# Fitting a minibinder to the β-sheet of LpqN

A β-sheet poses two chemical problems for a binder. Its edges offer backbone groups that need precisely aligned hydrogen-bond partners, while its face mixes greasy and polar side chains that must be covered without stranding a charge. We meet both on the lipoprotein LpqN from Corynebacterium, or possibly one domain of it.

The target: MNVIAYDKSISEAPLANATAQLEQCSAMTVEVAGITQNVTTEQRPFEADASDGYAMVQTTESGDGAPLQVYTTVAEKNGVIVTIGVSTADEASIQAVNDTLDMILERV

The starting binder, 65 residues long: SIFYFFHLLPSLIKKLGKKKIYFFINVSKPGAKELTFFLRTEKDLYKIEYDVEKEKATIHKIPLN

Predicted structure:
Amino acid sequence: MNVIAYDKSISEAPLANATAQLEQCSAMTVEVAGITQNVTTEQRPFEADASDGYAMVQTTESGDGAPLQVYTTVAEKNGVIVTIGVSTADEASIQAVNDTLDMILERV
Amino acid sequence: SIFYFFHLLPSLIKKLGKKKIYFFINVSKPGAKELTFFLRTEKDLYKIEYDVEKEKATIHKIPLN
């Protein structure tokens, strides 16, 4: 398994170290079902009303086509962790994810 | 770790045949040992179950009809 090191501190304080881990692991190789993929991660602005959180775009590179980009948000509020994302990192899709996150965070 | 799952996720999506994921979502508690994600494509709904300690995921297509 070609993955950046597991950090137990993330599981005990799930978002406290995420930003540092994303900076430390901005490029990595993962293996899924025997297929090796390169994954790069770029942090994006996180402005939701939450106790903690982050946003990122992850890009996979493998042989045959345009890279896949996945936009992911993760937020913690009131003892709940919410993850929402989309596999298209265009501006409209990112805005839709951020709006959905805001609506969920208003109700947690 | 959940951090490892986020690095797996793009590759799992790609394995589905480069289908556009209109959204994926999870709601959990801090320290959860199992996570369930739902992913929506144009035609299908998928469920991913991730074991945080074992760092293993399974993916299932959920019938819509």

At the outset, the binder's helix lies across the target's sheet, and its first strand pairs with the target from Ile81 to Ser87. Every structure and outcome here is computed, with nothing measured in an assay. Each step makes substitutions in the working design, the best binder so far, and is judged against it.

## Step 1: Positions 3, 18 and 23

We change phenylalanine 3 to tyrosine, lysine 18 to leucine and phenylalanine 23 to alanine. Phe3 rests on the target's Gln21, Leu22 and Cys25, Lys18 grazes its Asp64 and Gly65, and Phe23 brushes its Gly85.

This combination is predicted to weaken binding sharply, so we set it aside. No reliable placement emerges for the binder. Burying a new hydroxyl at position 3 could be costly, but any of the three might be responsible.

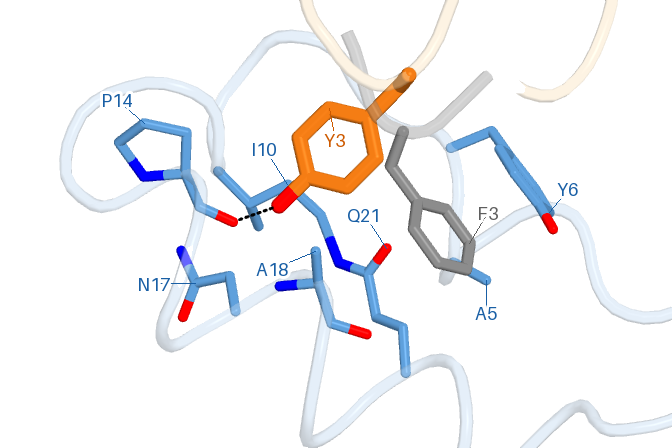
Phenylalanine 3 to tyrosine, with the old side chain gray, the new one orange, and target residues including Asn17, Ala18 and Gln21 blue. Each close-up shows one of several predicted models, with close polar atoms joined by dashes; some don't hold up in repeat predictions, and the text doesn't count them.

## Step 2: Positions 12, 20 and 26

Next come leucine 12 to glutamine, lysine 20 to glutamate and asparagine 26 to tyrosine. Leu12 just reaches the target's Val32, Lys20 skims its Ser87 and Thr88, and Asn26 shares a backbone hydrogen bond with its Thr83.

The changes are predicted to weaken binding and are dropped. The binder's position is again uncertain, leaving no contacts to explain why.

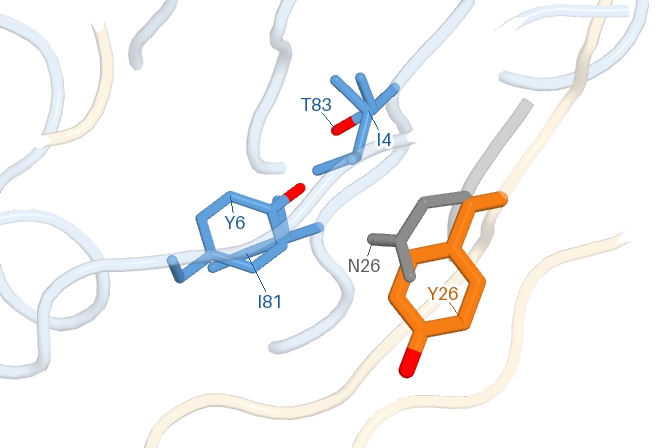
Asparagine 26 to tyrosine, near the target's Ile4, Tyr6, Ile81 and Thr83.

## Step 3: Positions 4, 14 and 26

Now we change tyrosine 4 to serine, lysine 14 to leucine and asparagine 26 to serine. Tyr4 grazes the target's Glu31, Lys14 hydrogen-bonds to its Ser62, and Asn26 pairs with its Thr83.

Predicted binding is essentially unchanged, and the working design stands. Ser4 makes no lasting contact, and Leu14 only brushes the target's Gln37. Ser26 keeps the pairing, plausibly because that bond belongs to the backbone.

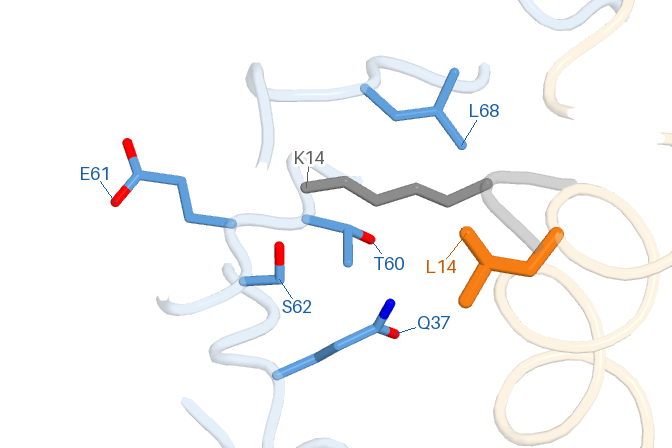
Lysine 14 to leucine, beside the target's Gln37, Thr60 and Ser62.

## Step 4: Positions 23 and 30

The substitutions are phenylalanine 23 to valine and proline 30 to lysine. Phe23 has only a glancing contact with the target's Gly85, while Pro30 sits against its Pro14 and Ile81.

The pair is predicted to strengthen binding greatly, and both enter the working design. Lys30 forms a salt bridge with the target's Glu76 and a backbone hydrogen bond with its Gly79. Unlike proline, lysine has both a charge and a backbone NH to offer, which probably helps secure this end of the strand. Val23 stays peripheral, though valine suits strands and may contribute. The pairing with the target's Ser87 also passes from the binder's Ile21 to Tyr22.

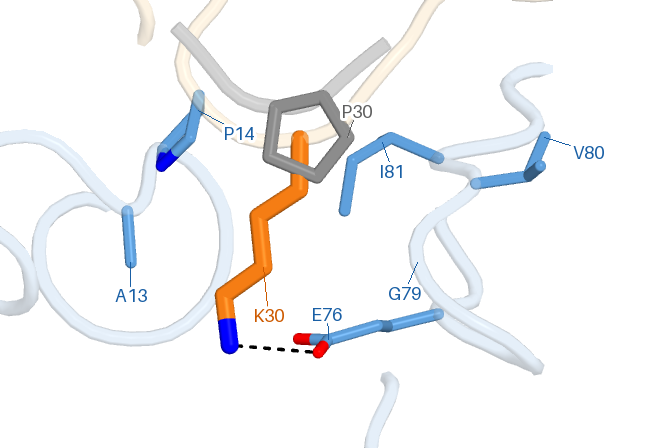
Proline 30 to lysine, with the target's Pro14, Glu76, Gly79 and Ile81.

## Step 5: Positions 18 and 28

We try lysine 18 to proline and serine 28 to alanine. Lys18 skims the target's Gly65 and Ala66, and Ser28 pairs with its Ile81.

The prediction hardly moves, so neither is kept. Pro18 brushes the target's Leu68, and Ala28 preserves the backbone bond, suggesting that the serine hydroxyl is dispensable.

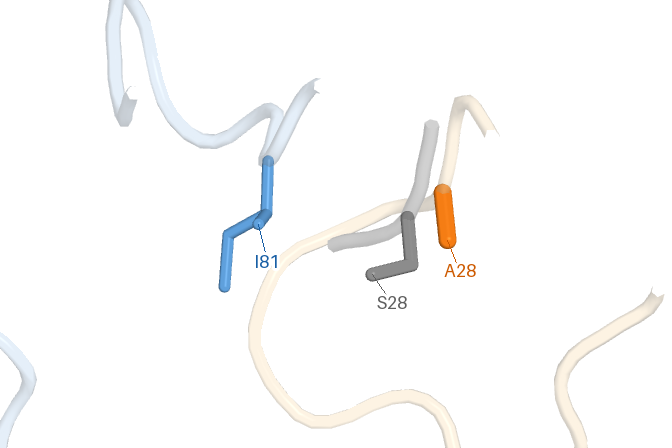
Serine 28 to alanine, next to the target's Ile81.

## Step 6: Positions 3, 23 and 30

Here we change phenylalanine 3 to tyrosine, valine 23 to leucine and lysine 30 to tyrosine. Phe3 lies on the target's Gln21 and Leu22, Val23 grazes its Gly85 and Val86, and Lys30 engages its Glu76 and Gly79.

The variant is predicted to weaken binding severely and is discarded. It has no dependable binding geometry. Tyrosine cannot make the salt bridge, but Tyr3 also appeared in step 1, so the blame remains uncertain.

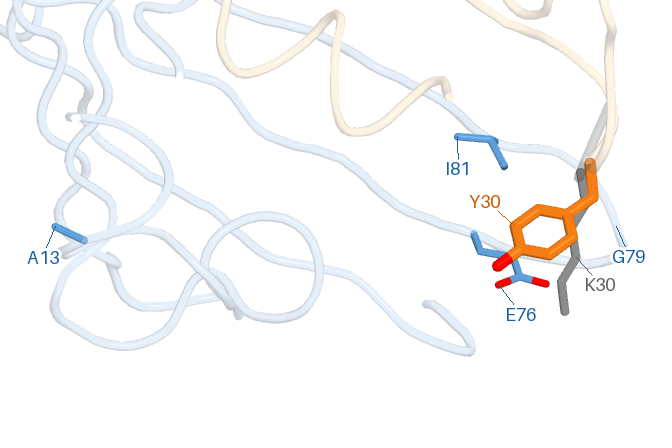
Lysine 30 to tyrosine, near the target's Glu76, Gly79 and Ile81.

## Step 7: Positions 24, 30 and 37

This step takes phenylalanine 24 to histidine, lysine 30 to glutamine and phenylalanine 37 to tryptophan. Phe24 covers the target's Val70, Thr72, Gly85 and Val86. Lys30 bridges to the target's Glu76, and Phe37 leans on its Thr83.

Together they are predicted to weaken binding greatly, and we keep none. The complex cannot be modelled with confidence. A more polar ring, a lost charge and added bulk are all plausible causes.

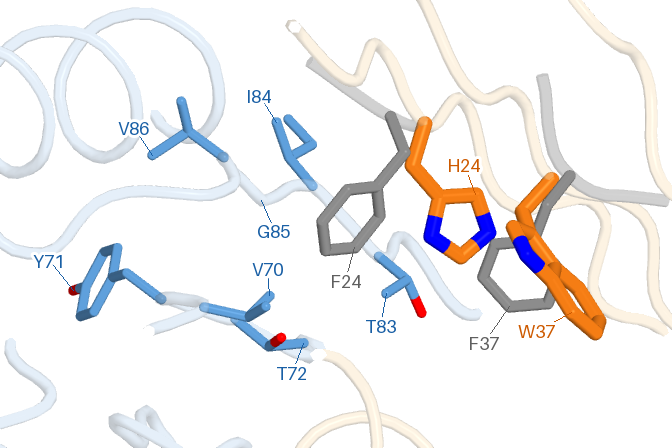
Phenylalanine 24 to histidine and phenylalanine 37 to tryptophan, laid onto the earlier design's pose near the target's Val70, Thr72, Thr83 and Gly85.

## Step 8: Positions 6, 21 and 24

We change phenylalanine 6 to glutamate, isoleucine 21 to lysine and phenylalanine 24 to glutamine. Phe6 nestles among the target's Met56, Thr72, Val74 and Thr83. Ile21 touches the target's Thr88, and Phe24 spans its Val70, Thr72, Gly85 and Val86.

The set is predicted to weaken binding by a wide margin, and the working design stays. The binder shifts, Glu6 finds no steady partner, and Lys21 merely grazes the target's Ser87. Gln24 holds only the target's Gly85, backbone bond included. Polar side chains probably cannot replace two rings on this largely nonpolar surface.

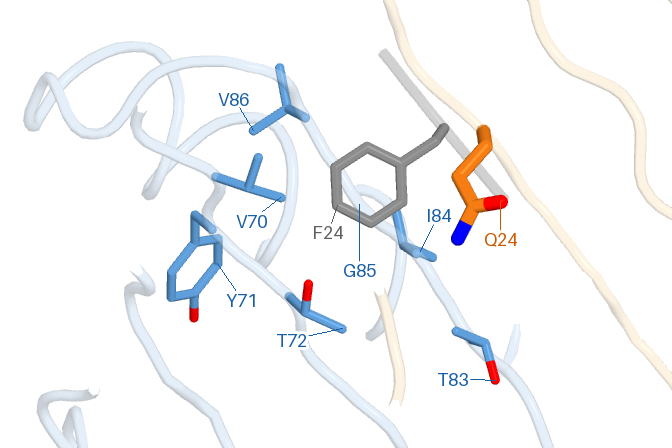
Phenylalanine 24 to glutamine, by the target's Val70, Thr72, Gly85 and Val86.

## Step 9: Positions 11 and 13

In the helix, we change serine 11 to proline and isoleucine 13 to leucine. Ser11 touches the target's Val32 and hydrogen-bonds to its Gln37, while Ile13 meets its Leu68, Val70 and Ser87.

These two are predicted to weaken binding, so we leave them behind. Pro11 contacts the target's Val32, Gln37 and Val39 but loses the hydrogen bond, and Leu13 retains only its Val70. Proline may strain the helix, and leucine's different branching may fit less well.

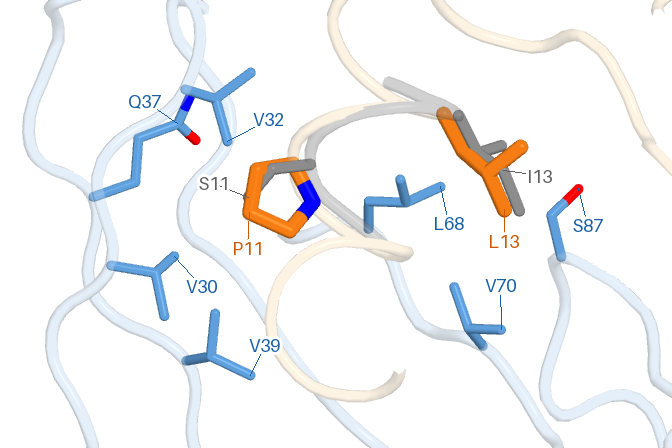
Serine 11 to proline and isoleucine 13 to leucine, facing the target's Val32, Gln37, Leu68 and Val70.

## Step 10: Positions 25, 29 and 37

Next are isoleucine 25 to leucine, lysine 29 to glutamate and phenylalanine 37 to isoleucine. Ile25 rests on the target's Ile84, Lys29 skims its Gly79, and Phe37 contacts its Thr83.

The result is predicted to weaken binding substantially and is not adopted. Leu25 brushes several target residues without settling on any, Glu29 grazes the target's Lys8 and Gly79, and Ile37 loses steady contact. Hydrophobicity alone apparently falls short without the matching shape, although the charge reversal could also matter.

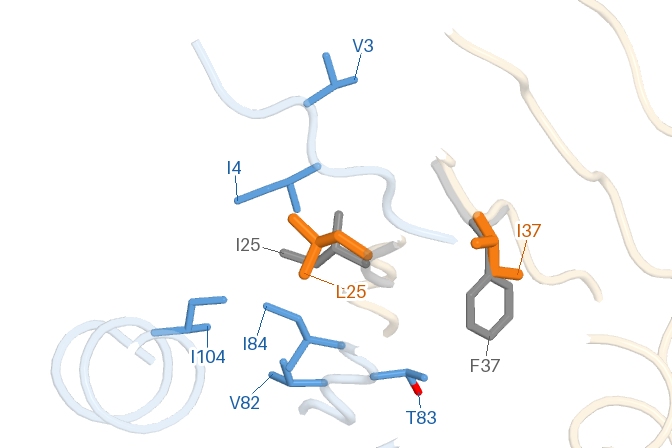
Isoleucine 25 to leucine and phenylalanine 37 to isoleucine, around the target's Val82, Thr83 and Ile84.

## Step 11: Positions 14 and 24

We take lysine 14 to leucine and phenylalanine 24 to leucine. Lys14 hydrogen-bonds to the target's Ser62, and Phe24 lies over its Val70, Thr72, Gly85 and Val86.

This pairing is predicted to weaken binding, and we pass it over. In a shifted complex, Leu14 meets the target's Thr60, Ser62 and Leu68, while Leu24 keeps only its Gly85. Since Leu14 was tolerated in step 3, losing the broad aromatic ring is the likelier cause.

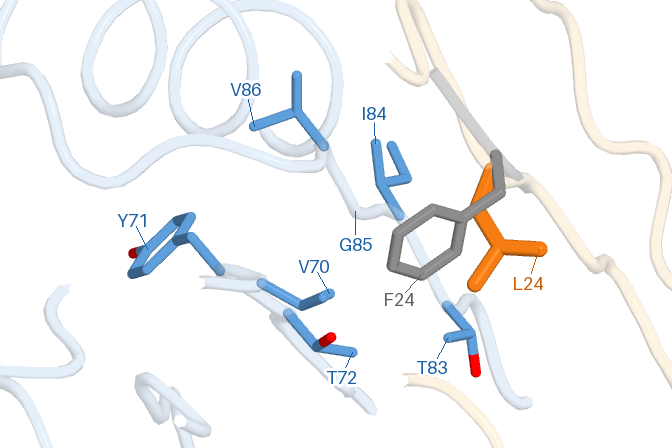
Phenylalanine 24 to leucine, over the target's Val70, Thr72, Gly85 and Val86.

## Step 12: Positions 10, 11 and 26

Now we change proline 10 to leucine, serine 11 to alanine and asparagine 26 to serine. Pro10 sits on the target's Gln58, Thr60 and Val70, Ser11 meets its Val32 and Gln37, and Asn26 pairs with its Thr83.

The trio is predicted to strengthen binding, and all three join the working design. Leu10 keeps proline's partners and also reaches the target's Val39. Ala11 stays on the target's Val32 without the Gln37 hydrogen bond, and Ser26 retains its pairing. Leucine and alanine both favor helices, so a steadier helix with fuller packing is a reasonable explanation.

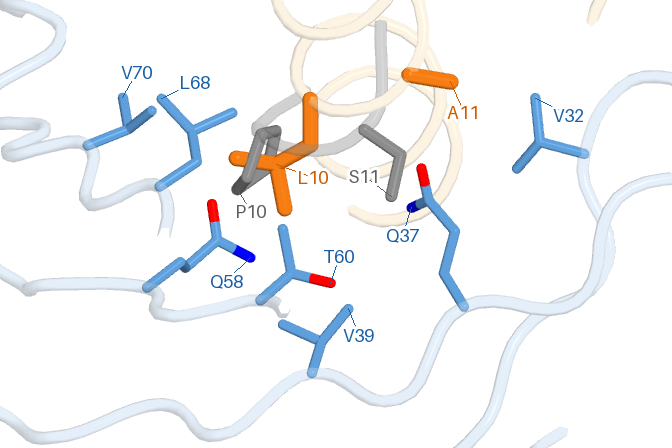
Proline 10 to leucine and serine 11 to alanine, against the target's Val32, Val39, Gln58, Thr60 and Val70.

## Step 13: Positions 7, 22 and 28

The substitutions are histidine 7 to isoleucine, tyrosine 22 to phenylalanine and serine 28 to alanine. His7 touches the target's Tyr6, Met28, Val30 and Val39, with a backbone hydrogen bond to its Gln37. Tyr22 pairs with the target's Ser87, and Ser28 with its Ile81.

They are predicted to weaken binding, so the working design holds. Phe22 and Ala28 keep their contacts, but Ile7 retains only the target's Val30. The binder shifts, pulling its Phe6 off the target's Met56 and Thr72. That lost packing may explain the result, though its trigger is unclear.

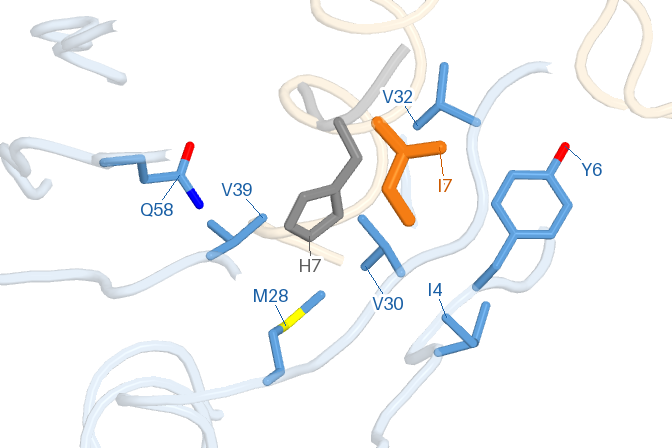
Histidine 7 to isoleucine, among the target's Tyr6, Met28, Val30 and Val39.

## Step 14: Positions 28 and 55

We try serine 28 to glutamine and glutamate 55 to aspartate. Ser28 pairs with the target's Ile81, and Glu55 just reaches its Tyr6.

The two are predicted to weaken binding and are not retained. Gln28 keeps the backbone bond, Asp55 has no stable contact, and the binder's Lys18 loses a hydrogen bond to the target's Ser62. These small differences offer no clear explanation.

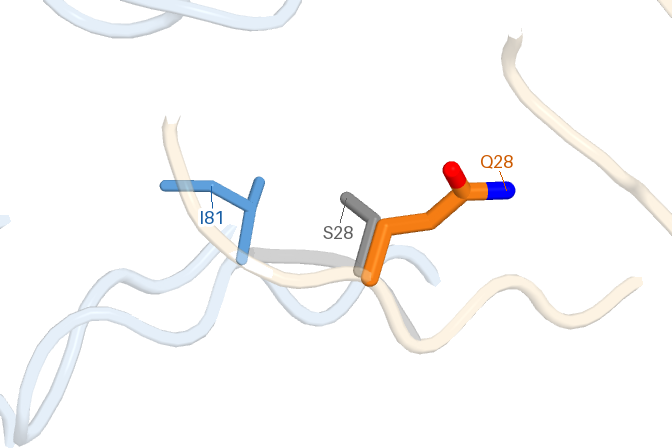
Serine 28 to glutamine, beside the target's Ile81.

## Step 15: Positions 6, 11 and 14

Here we change phenylalanine 6 to tyrosine, alanine 11 to aspartate and lysine 14 to isoleucine. Phe6 contacts the target's Met56, Thr72, Val74 and Thr83, and Ala11 its Val32. Lys14 lies along the target's Thr60, Ser62 and Leu68 and hydrogen-bonds to its Glu61 backbone.

This variant is predicted to weaken binding, and we drop it. The binder shifts, and Tyr6 moves to the target's Val39, Gln58 and Val70, hydrogen-bonding to its Thr60. Asp11 and Ile14 both touch the target's Val32. The new hydroxyl may suit the original pocket poorly, and a carboxylate is an awkward neighbor for valine.

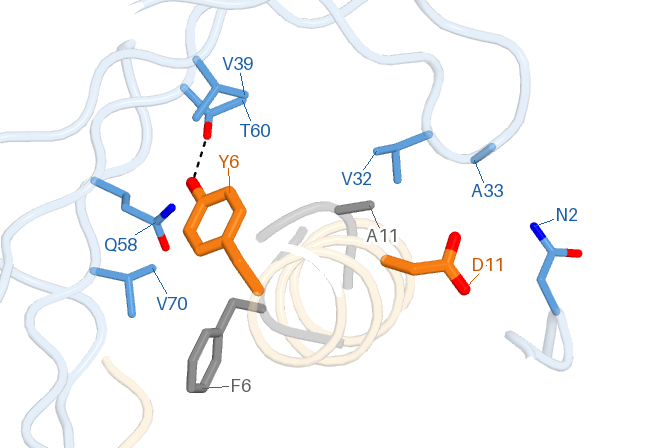
Phenylalanine 6 to tyrosine and alanine 11 to aspartate, near the target's Val32, Val39, Gln58 and Thr60.

## Step 16: Positions 7, 28 and 35

We change histidine 7 to isoleucine, serine 28 to alanine and leucine 35 to glutamine. His7 meets the target's Tyr6, Met28, Val30, Gln37 and Val39, and Ser28 pairs with its Ile81. Leu35 has no lasting target contact.

This combination is predicted to strengthen binding and becomes the working design. Ile7 settles on the target's Val30 and Val39, a natural hydrophobic match. Ala28 keeps its pairing, and Gln35 has no steady partner. Step 13 shared Ile7 and Ala28, so the difference lies in keeping Tyr22, adding Gln35, or both. Their contacts do not reveal why.

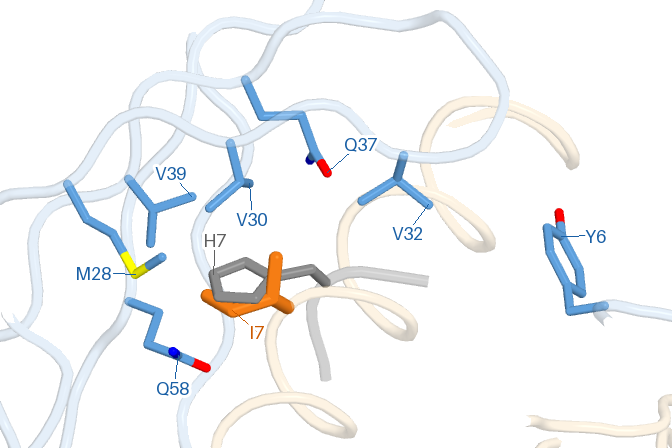
Histidine 7 to isoleucine, with the target's Met28, Val30, Gln37 and Val39.

## What this target asks of a binder

The best design combines steps 4, 12 and 16 and is predicted to bind far more strongly than the start.

Its sequence: SIFYFFILLLALIKKLGKKKIYVFISVAKKGAKEQTFFLRTEKDLYKIEYDVEKEKATIHKIPLN

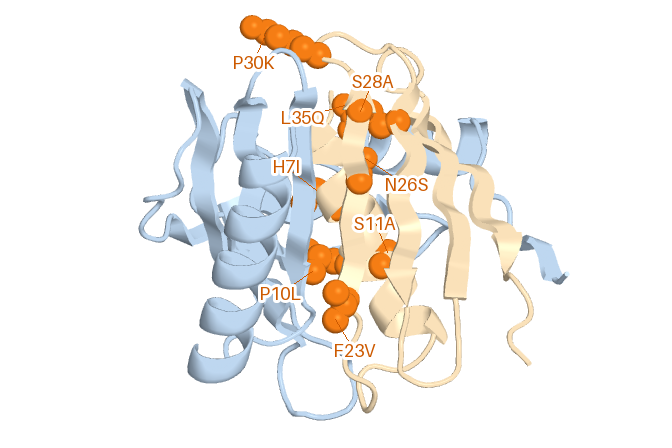
The final complex, with the target pale blue, the binder pale orange, and side chains that differ from the start as orange spheres.

On the target's sheet face, the predictions favor phenylalanine at binder positions 6, 24 and 37. The helix adds nonpolar packing, with Ile7 on the target's Val30 and Val39, Leu10 reaching from its Val39 to Val70, a small Ala11 on its Val32, and Ile13 on its Leu68.

Along the target's edge, they favor backbone pairing from binder positions 22, 24, 26 and 28, with small side chains sufficient at the last two and Ile25 against the target's Ile84. The binder's Ala57 and Ile59 also pair with the target's Tyr6 and Ile4, though neither was varied. At the rim, Lys30 complements the target's Glu76. Lys14 and Lys18 make polar contacts too, but earlier designs tolerated replacing them.

Because substitutions came in groups, the cautions are inferences. The predictions disfavor polar or smaller replacements for the central phenylalanines, tyrosine at binder position 3, proline or aspartate at 11, and giving up the positive charge at 30.